Researcher: Which surface of the target, a MoaD family protein from Halobacteria, does this 92-residue minibinder cover?

Target: MIDVVLYGPVRDTVGEKTLTASGDTVDAVLSELFVEYPELEPALRDGDEFRSEVNVLVNGRKLATLDGIDTVLGDDDTVQVTAAMSGGCR

Starting binder: SLFIYLKLKKELEETKEFVLKKVKDPFVRWMFDNLEVAAFVAHGGGKYVDDLKPLAKMLANALEEYKDEEIKKKLEKLEKAIDEFVKEIKSQ

Co-folded model of the target and the binder:
């Protein structure tokens, strides 16, 4: 199982700090979570791409320095999902 | 509470300036900017206060690959300033 840690507005959208998934890649993990938490997908993606204010990391490393969403994950890996924080209240 | 926010804000600005002189990764700049916004929003109403420490640890982990002891010391000092700020905000 892969730990997925959510920060700031992403955590607020889902209502949980940490999720778990069983995918073998970042793509598979996120796809599983989008099914379980449908509100997560529009928070992270605009079409097939991540929103420009979103950063996804594996063990603190940006996807751009890895293999993107095809990055392979093992059981000890952690995926971090962040987004730009804003000053507005709801 | 203004005093503790201004103390954290100063520490964030000093750490950001120090690190960004050595590290040219746009993600590192983005993380510092996020921490600054999070601190401001947390000061105003407590929102995102629980993100400050984990975000700072994520930044510290991202900077470990540079193997720079001065950066490490600066991030440890920043984390302590965050701890003091968080404690103050939660005590209100």
């Amino acid at each position: 199982m892969i730990d997925v840690v959510l920060y700031g507005p992403v955590r607020d959208t889902v209502g949980e700090k940490t999720l778990t998934a069983s995918g073998d890649t970042v793509d598979a993990v996120l796809s599983e979570l989008f099914v379980e938490y449908p509100e997560l997908e529009p928070a992270l993606r605009d079409g097939d791409e991540f929103r420009s204010e979103v950063n996804v990391l594996v063990n603190g490393r940006k996807l751009a320095t890895l293999d993107g969403i095809d990055t392979v994950l093992g059981d000890d890996d952690t995926v971090q999902v962040t987004a730009a924080m804003s000053g507005g209240c709801r | 509470s203004l005093f503790i926010y201004l103390k954290l804000k100063k520490e964030l600005e000093e750490t950001k300036e120090f690190v960004l002189k050595k590290v040219k990764d746009p993600f590192v700049r983005w993380m510092f900017d996020n921490l600054e916004v999070a601190a401001f929003v947390a000061h105003g109403g407590g929102k995102y206060v629980d993100d400050l420490k984990p975000l700072a640890k994520m930044l510290a982990n991202a900077l470990e690959e540079y193997k720079d002891e001065e950066i490490k010391k600066k991030l440890e000092k920043l984390e302590k300033a965050i701890d003091e700020f968080v404690k103050e905000i939660k005590s209100q």

Modeller: It covers a face of strands bearing the target's Tyr7, Asn55, Leu57 and Thr82, bordered by charged residues such as Arg11 and Lys62. The binder's second and third helices lie across it. All structures and binding effects here are computed, and none has been tested experimentally.

Researcher: What does Ala62Asn do in the binder's third helix?

Modeller: It gives a large predicted gain and becomes the incumbent, the design that subsequent substitutions build on. Alanine has no steady target contact, whereas asparagine meets target Arg61 and Lys62 and hydrogen-bonds to the backbone of Gly60 and Lys62. Its amide probably anchors the helix to that loop.

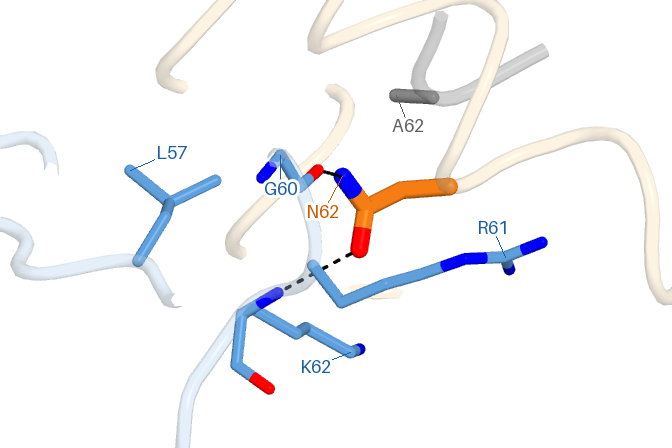
Ala62Asn is shown with the old side chain gray, the new one orange, and target residues including Gly60, Arg61 and Lys62 blue. Each close-up shows one of several predicted models, with close polar atoms joined by dashes; the text goes by what most predictions agree on, which may be fewer bonds.

Researcher: And Tyr48Phe, in the loop before that helix?

Modeller: Predicted affinity decreases sharply, so tyrosine stays. The ring still touches target Gly8, Pro9 and Met85, but removing the hydroxyl removes the hydrogen bond to target Asp12. Binder Lys47 also loses its salt bridge to that aspartate.

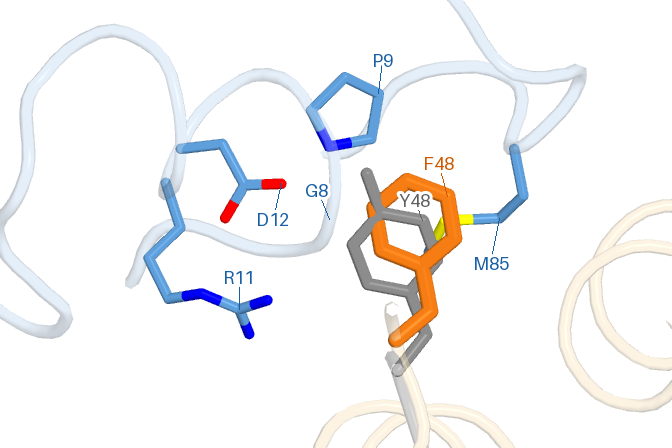
Tyr48Phe appears beside target Gly8, Pro9 and Asp12.

Researcher: How does Phe27Val fare in the second helix?

Modeller: This candidate comes out far behind in the prediction. Phenylalanine lies against target Asn55, Leu57 and Lys62, while valine reaches only Lys62. It seems too short to cover the patch.

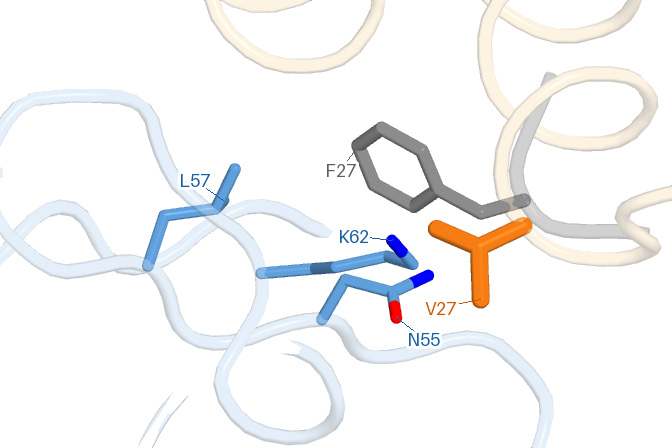
Phe27Val is drawn with target Asn55, Leu57 and Lys62.

Researcher: What about Trp30Tyr, a turn further along?

Modeller: The prediction is essentially unchanged, and the incumbent stays. Tyrosine keeps contact with target Glu53 and Asn55, loses Ala83, and hydrogen-bonds to Thr82 and the Glu53 backbone. New polar bonds may offset the smaller ring.

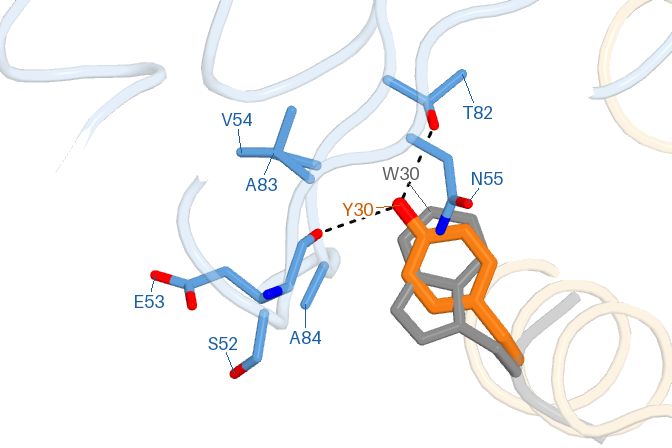
Trp30Tyr is shown near target Glu53, Asn55, Thr82 and Ala83.

Researcher: Suppose Asp33Asn in the second helix accompanies Met58Phe in the third?

Modeller: That is a better predicted binder, and both substitutions carry forward. Position 33 has no steady target contact either way. Phenylalanine keeps methionine's contacts with target Tyr7, Leu57, Gln80 and Thr82 and adds Gly60. A rigid ring plausibly suits this strand surface, though the two effects cannot be separated.

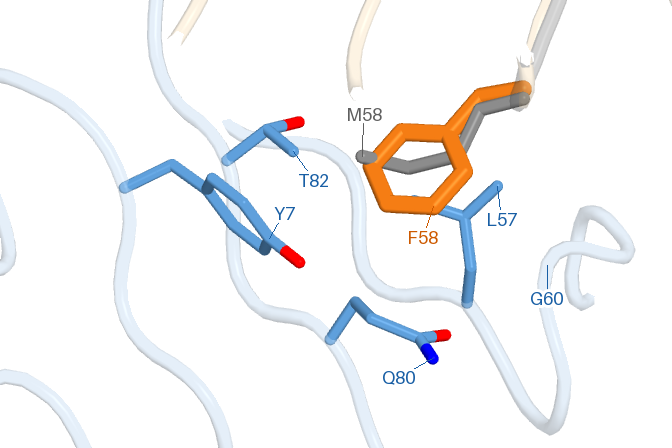
Met58Phe appears among target Tyr7, Leu57, Gly60 and Gln80.

Researcher: What happens with Tyr48His in the loop?

Modeller: It brings a large predicted loss. Histidine preserves the hydrogen bond to target Asp12 but gives up Pro9, and binder Leu55 loses target Met85. The hydrogen bond alone appears insufficient.

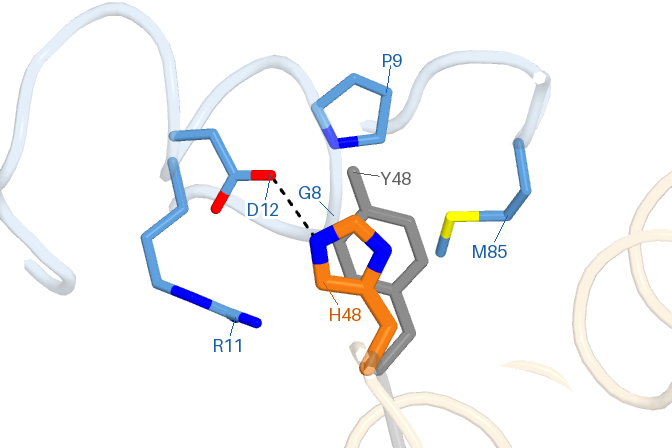
Tyr48His is drawn with target Pro9, Asp12 and Met85.

Researcher: And Trp30Asn in the second helix?

Modeller: Predicted affinity increases, making this the incumbent. Asparagine gives up target Thr82 and Ala83, stays against Glu53, and hydrogen-bonds to Asn55 and the Ser52 backbone. Nearby, the backbone of binder Phe27 gains a bond to target Asn55, and binder Asn34 trades bonds to the target backbone for one to Thr82. A small amide may fit this polar edge better than a bulky ring.

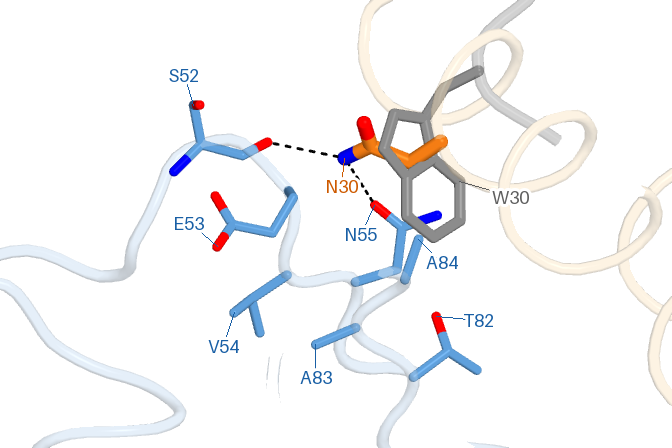
Trp30Asn is shown beside target Ser52, Glu53 and Asn55.

Researcher: How does Asp51Leu do in the third helix?

Modeller: It is a much poorer predicted binder. Aspartate touches target Tyr7, hydrogen-bonds to the Gly8 backbone and forms a salt bridge with Arg11. Leucine can supply neither polar interaction, a likely cause, but this candidate cannot be placed reliably on the target.

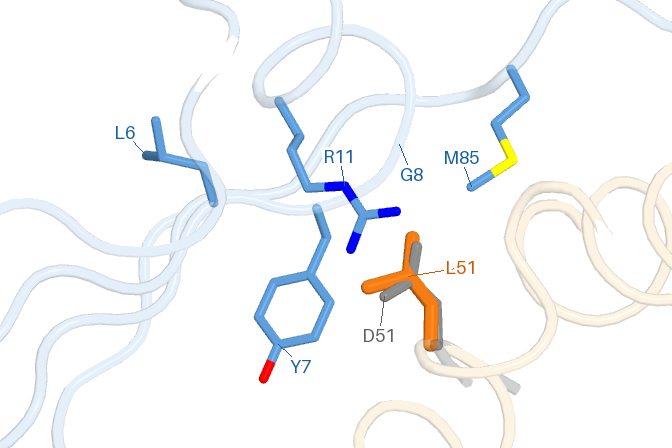
Asp51Leu appears with target Tyr7, Gly8 and Arg11.

Researcher: What of Phe27Met in the second helix, with Lys47Arg in the loop?

Modeller: The pair comes out behind in the prediction. Arginine keeps the salt bridge to target Asp12. Methionine retains target Asn55 and Lys62 but loses Leu57, which binder Met31 now touches. The missing ring may matter, although neither substitution is isolated.

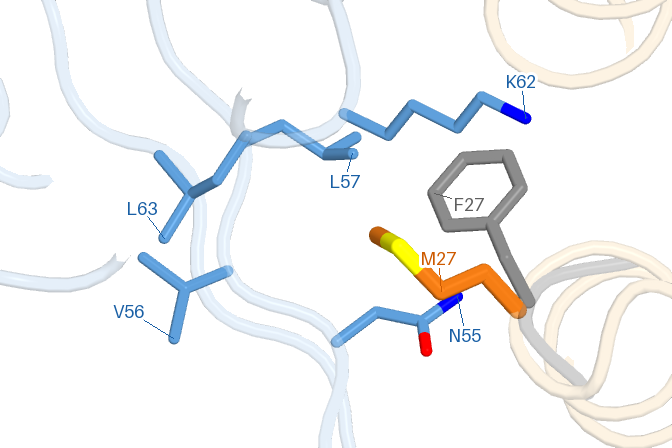
Phe27Met is drawn near target Asn55, Leu57 and Lys62.

Researcher: And Asn34Lys with Asp51Glu, one on each interface helix?

Modeller: Together they give a predicted loss. Lysine keeps the bond to target Thr82 and adds others to Asn55 and the Glu53 backbone, while glutamate retains aspartate's partners. However, binder Phe27 and Tyr48 lose their hydrogen bonds to target Asn55 and Asp12, respectively. The longer side chains may unsettle the surrounding fit.

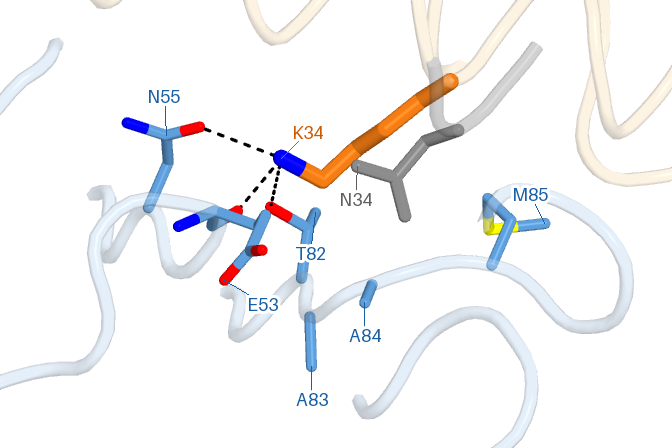
Asn34Lys is shown among target Glu53, Asn55 and Thr82.

Researcher: What does Asp51Ile do in the third helix?

Modeller: Predicted affinity falls steeply. The binding arrangement is too uncertain to describe new contacts, but a branched hydrocarbon cannot replace aspartate's polar links to target Gly8 and Arg11.

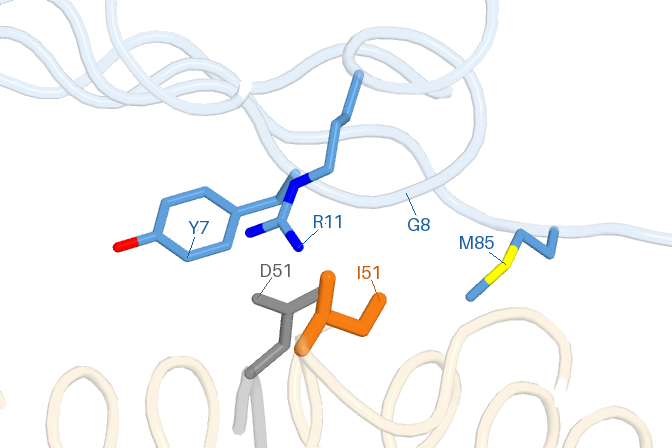
Asp51Ile appears beside target Tyr7, Gly8 and Arg11.

Researcher: How about Phe58Trp and Asn62Tyr on that same helix?

Modeller: This candidate trails the incumbent badly in the prediction, with no dependable placement. Tryptophan may crowd phenylalanine's site by target Tyr7 and Leu57, or tyrosine may forfeit asparagine's bonds to the target backbone. Either or both could be responsible.

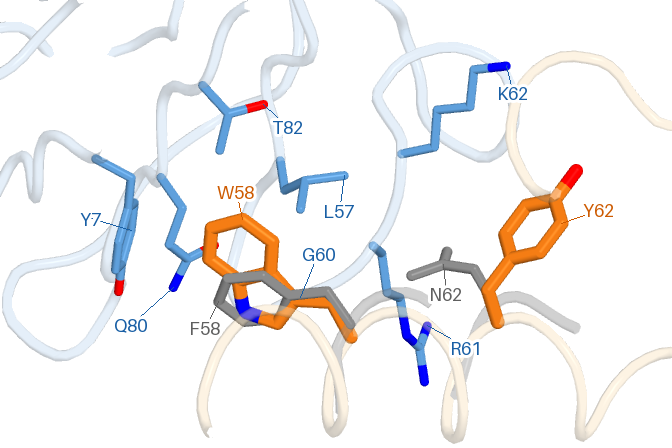
Phe58Trp and Asn62Tyr are drawn with target Tyr7, Leu57, Gly60 and Lys62.

Researcher: And Phe58Tyr with Glu65Asp, also in the third helix?

Modeller: They come out about level in the prediction and are not kept. Tyrosine preserves the ring's contacts and adds a hydrogen bond to target Tyr7, while the shorter aspartate loses glutamate's salt bridge to target Lys62. The effects might cancel, or both might be small.

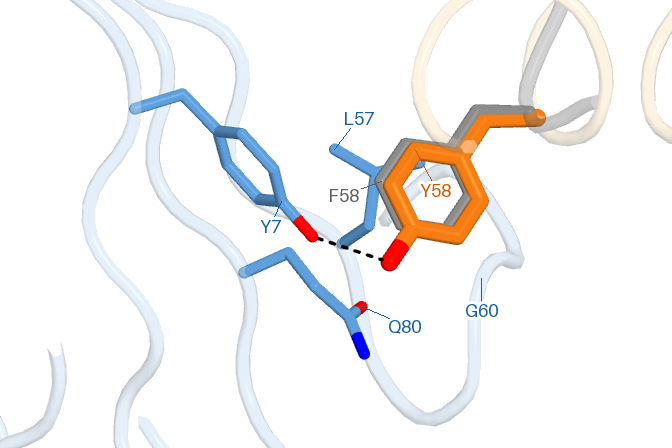
Phe58Tyr is shown near target Tyr7, Leu57, Gly60 and Gln80.

Researcher: Back in the loop, what does Tyr48Leu give?

Modeller: A poorer predicted binder. Leucine still rests against target Gly8 and Pro9 but loses Asp12, hydrogen bond included. Across the variants here, tyrosine's advantage seems to be engaging Pro9 and Asp12 at once.

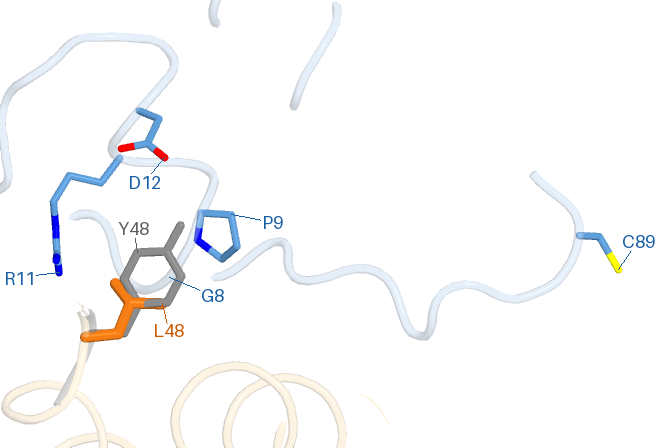
Tyr48Leu appears with target Gly8, Pro9 and Asp12.

Researcher: How does Asp51Met compare, in the third helix?

Modeller: The predicted loss is large. Methionine touches target Tyr7, Gly8 and Arg11 without aspartate's hydrogen bond or salt bridge. Binder Asp50 pairs with that arginine instead, which apparently does not compensate.

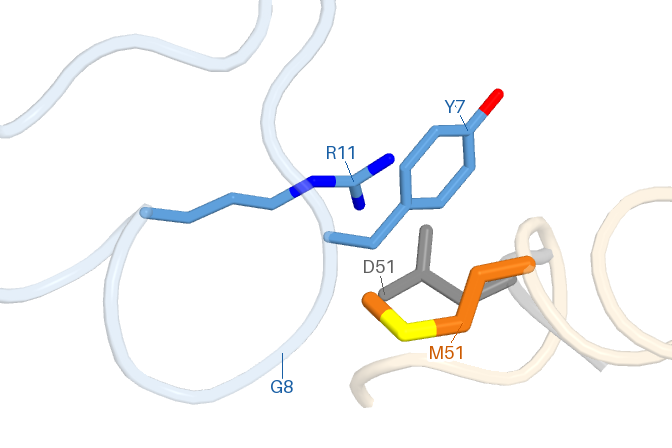
Asp51Met is drawn beside target Tyr7, Gly8 and Arg11.

Researcher: And Lys53Asp, further along that helix?

Modeller: Predicted affinity holds about steady, and the incumbent remains. Neither side chain has a lasting target contact, which probably explains why reversing the charge matters little.

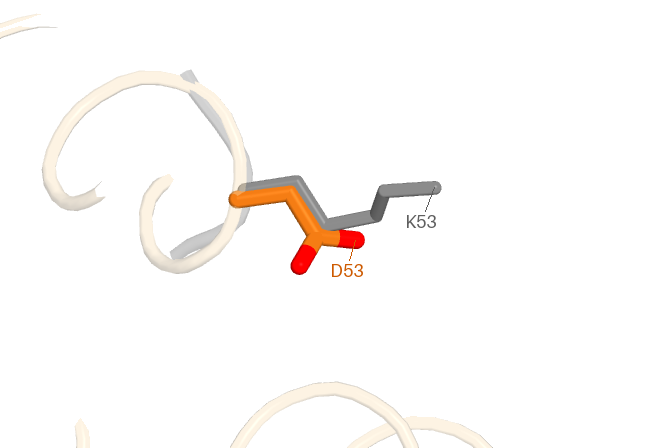
Lys53Asp is shown with no target residue close enough to draw.

Researcher: Which candidate is best overall?

Modeller: The one carrying Trp30Asn, Asp33Asn, Met58Phe and Ala62Asn. It is a far better predicted binder than the start, with a confidently modelled interface.

Its sequence: SLFIYLKLKKELEETKEFVLKKVKDPFVRNMFNNLEVAAFVAHGGGKYVDDLKPLAKFLANNLEEYKDEEIKKKLEKLEKAIDEFVKEIKSQ

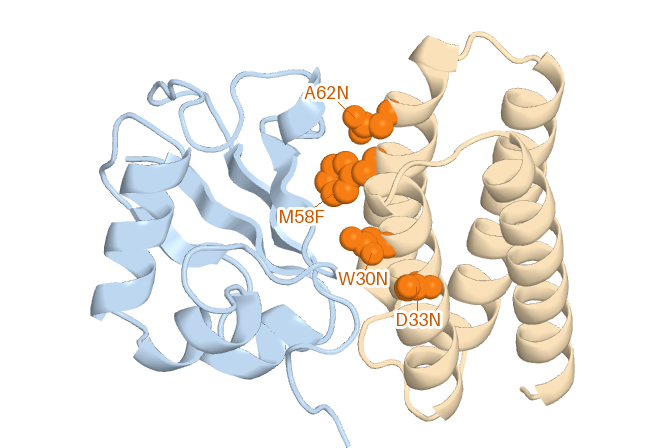
The whole complex shows the target pale blue, the binder pale orange, and side chains differing from the start as orange spheres.

Researcher: What does this target want from a binder?

Modeller: The predictions favor aromatic rings over the target's strands, surrounded by closely matched polar groups. Binder Phe27 and Phe58 both cover target Leu57, though the gain with Phe58 comes paired with Asp33Asn. Asparagines at binder positions 30 and 62 bond to the backbone of target loops, and another at 34 meets target Thr82. Binder Tyr48 offers a ring for target Pro9 and a hydroxyl for Asp12, while binder Asp51 offers a short carboxylate for target Gly8 and Arg11.

In the binder, the predictions argue against hydrophobic residues at 51, shrinking Phe27 to valine, replacements that do only part of Tyr48's job, and enlarging 58 and 62 together or 34 and 51 together.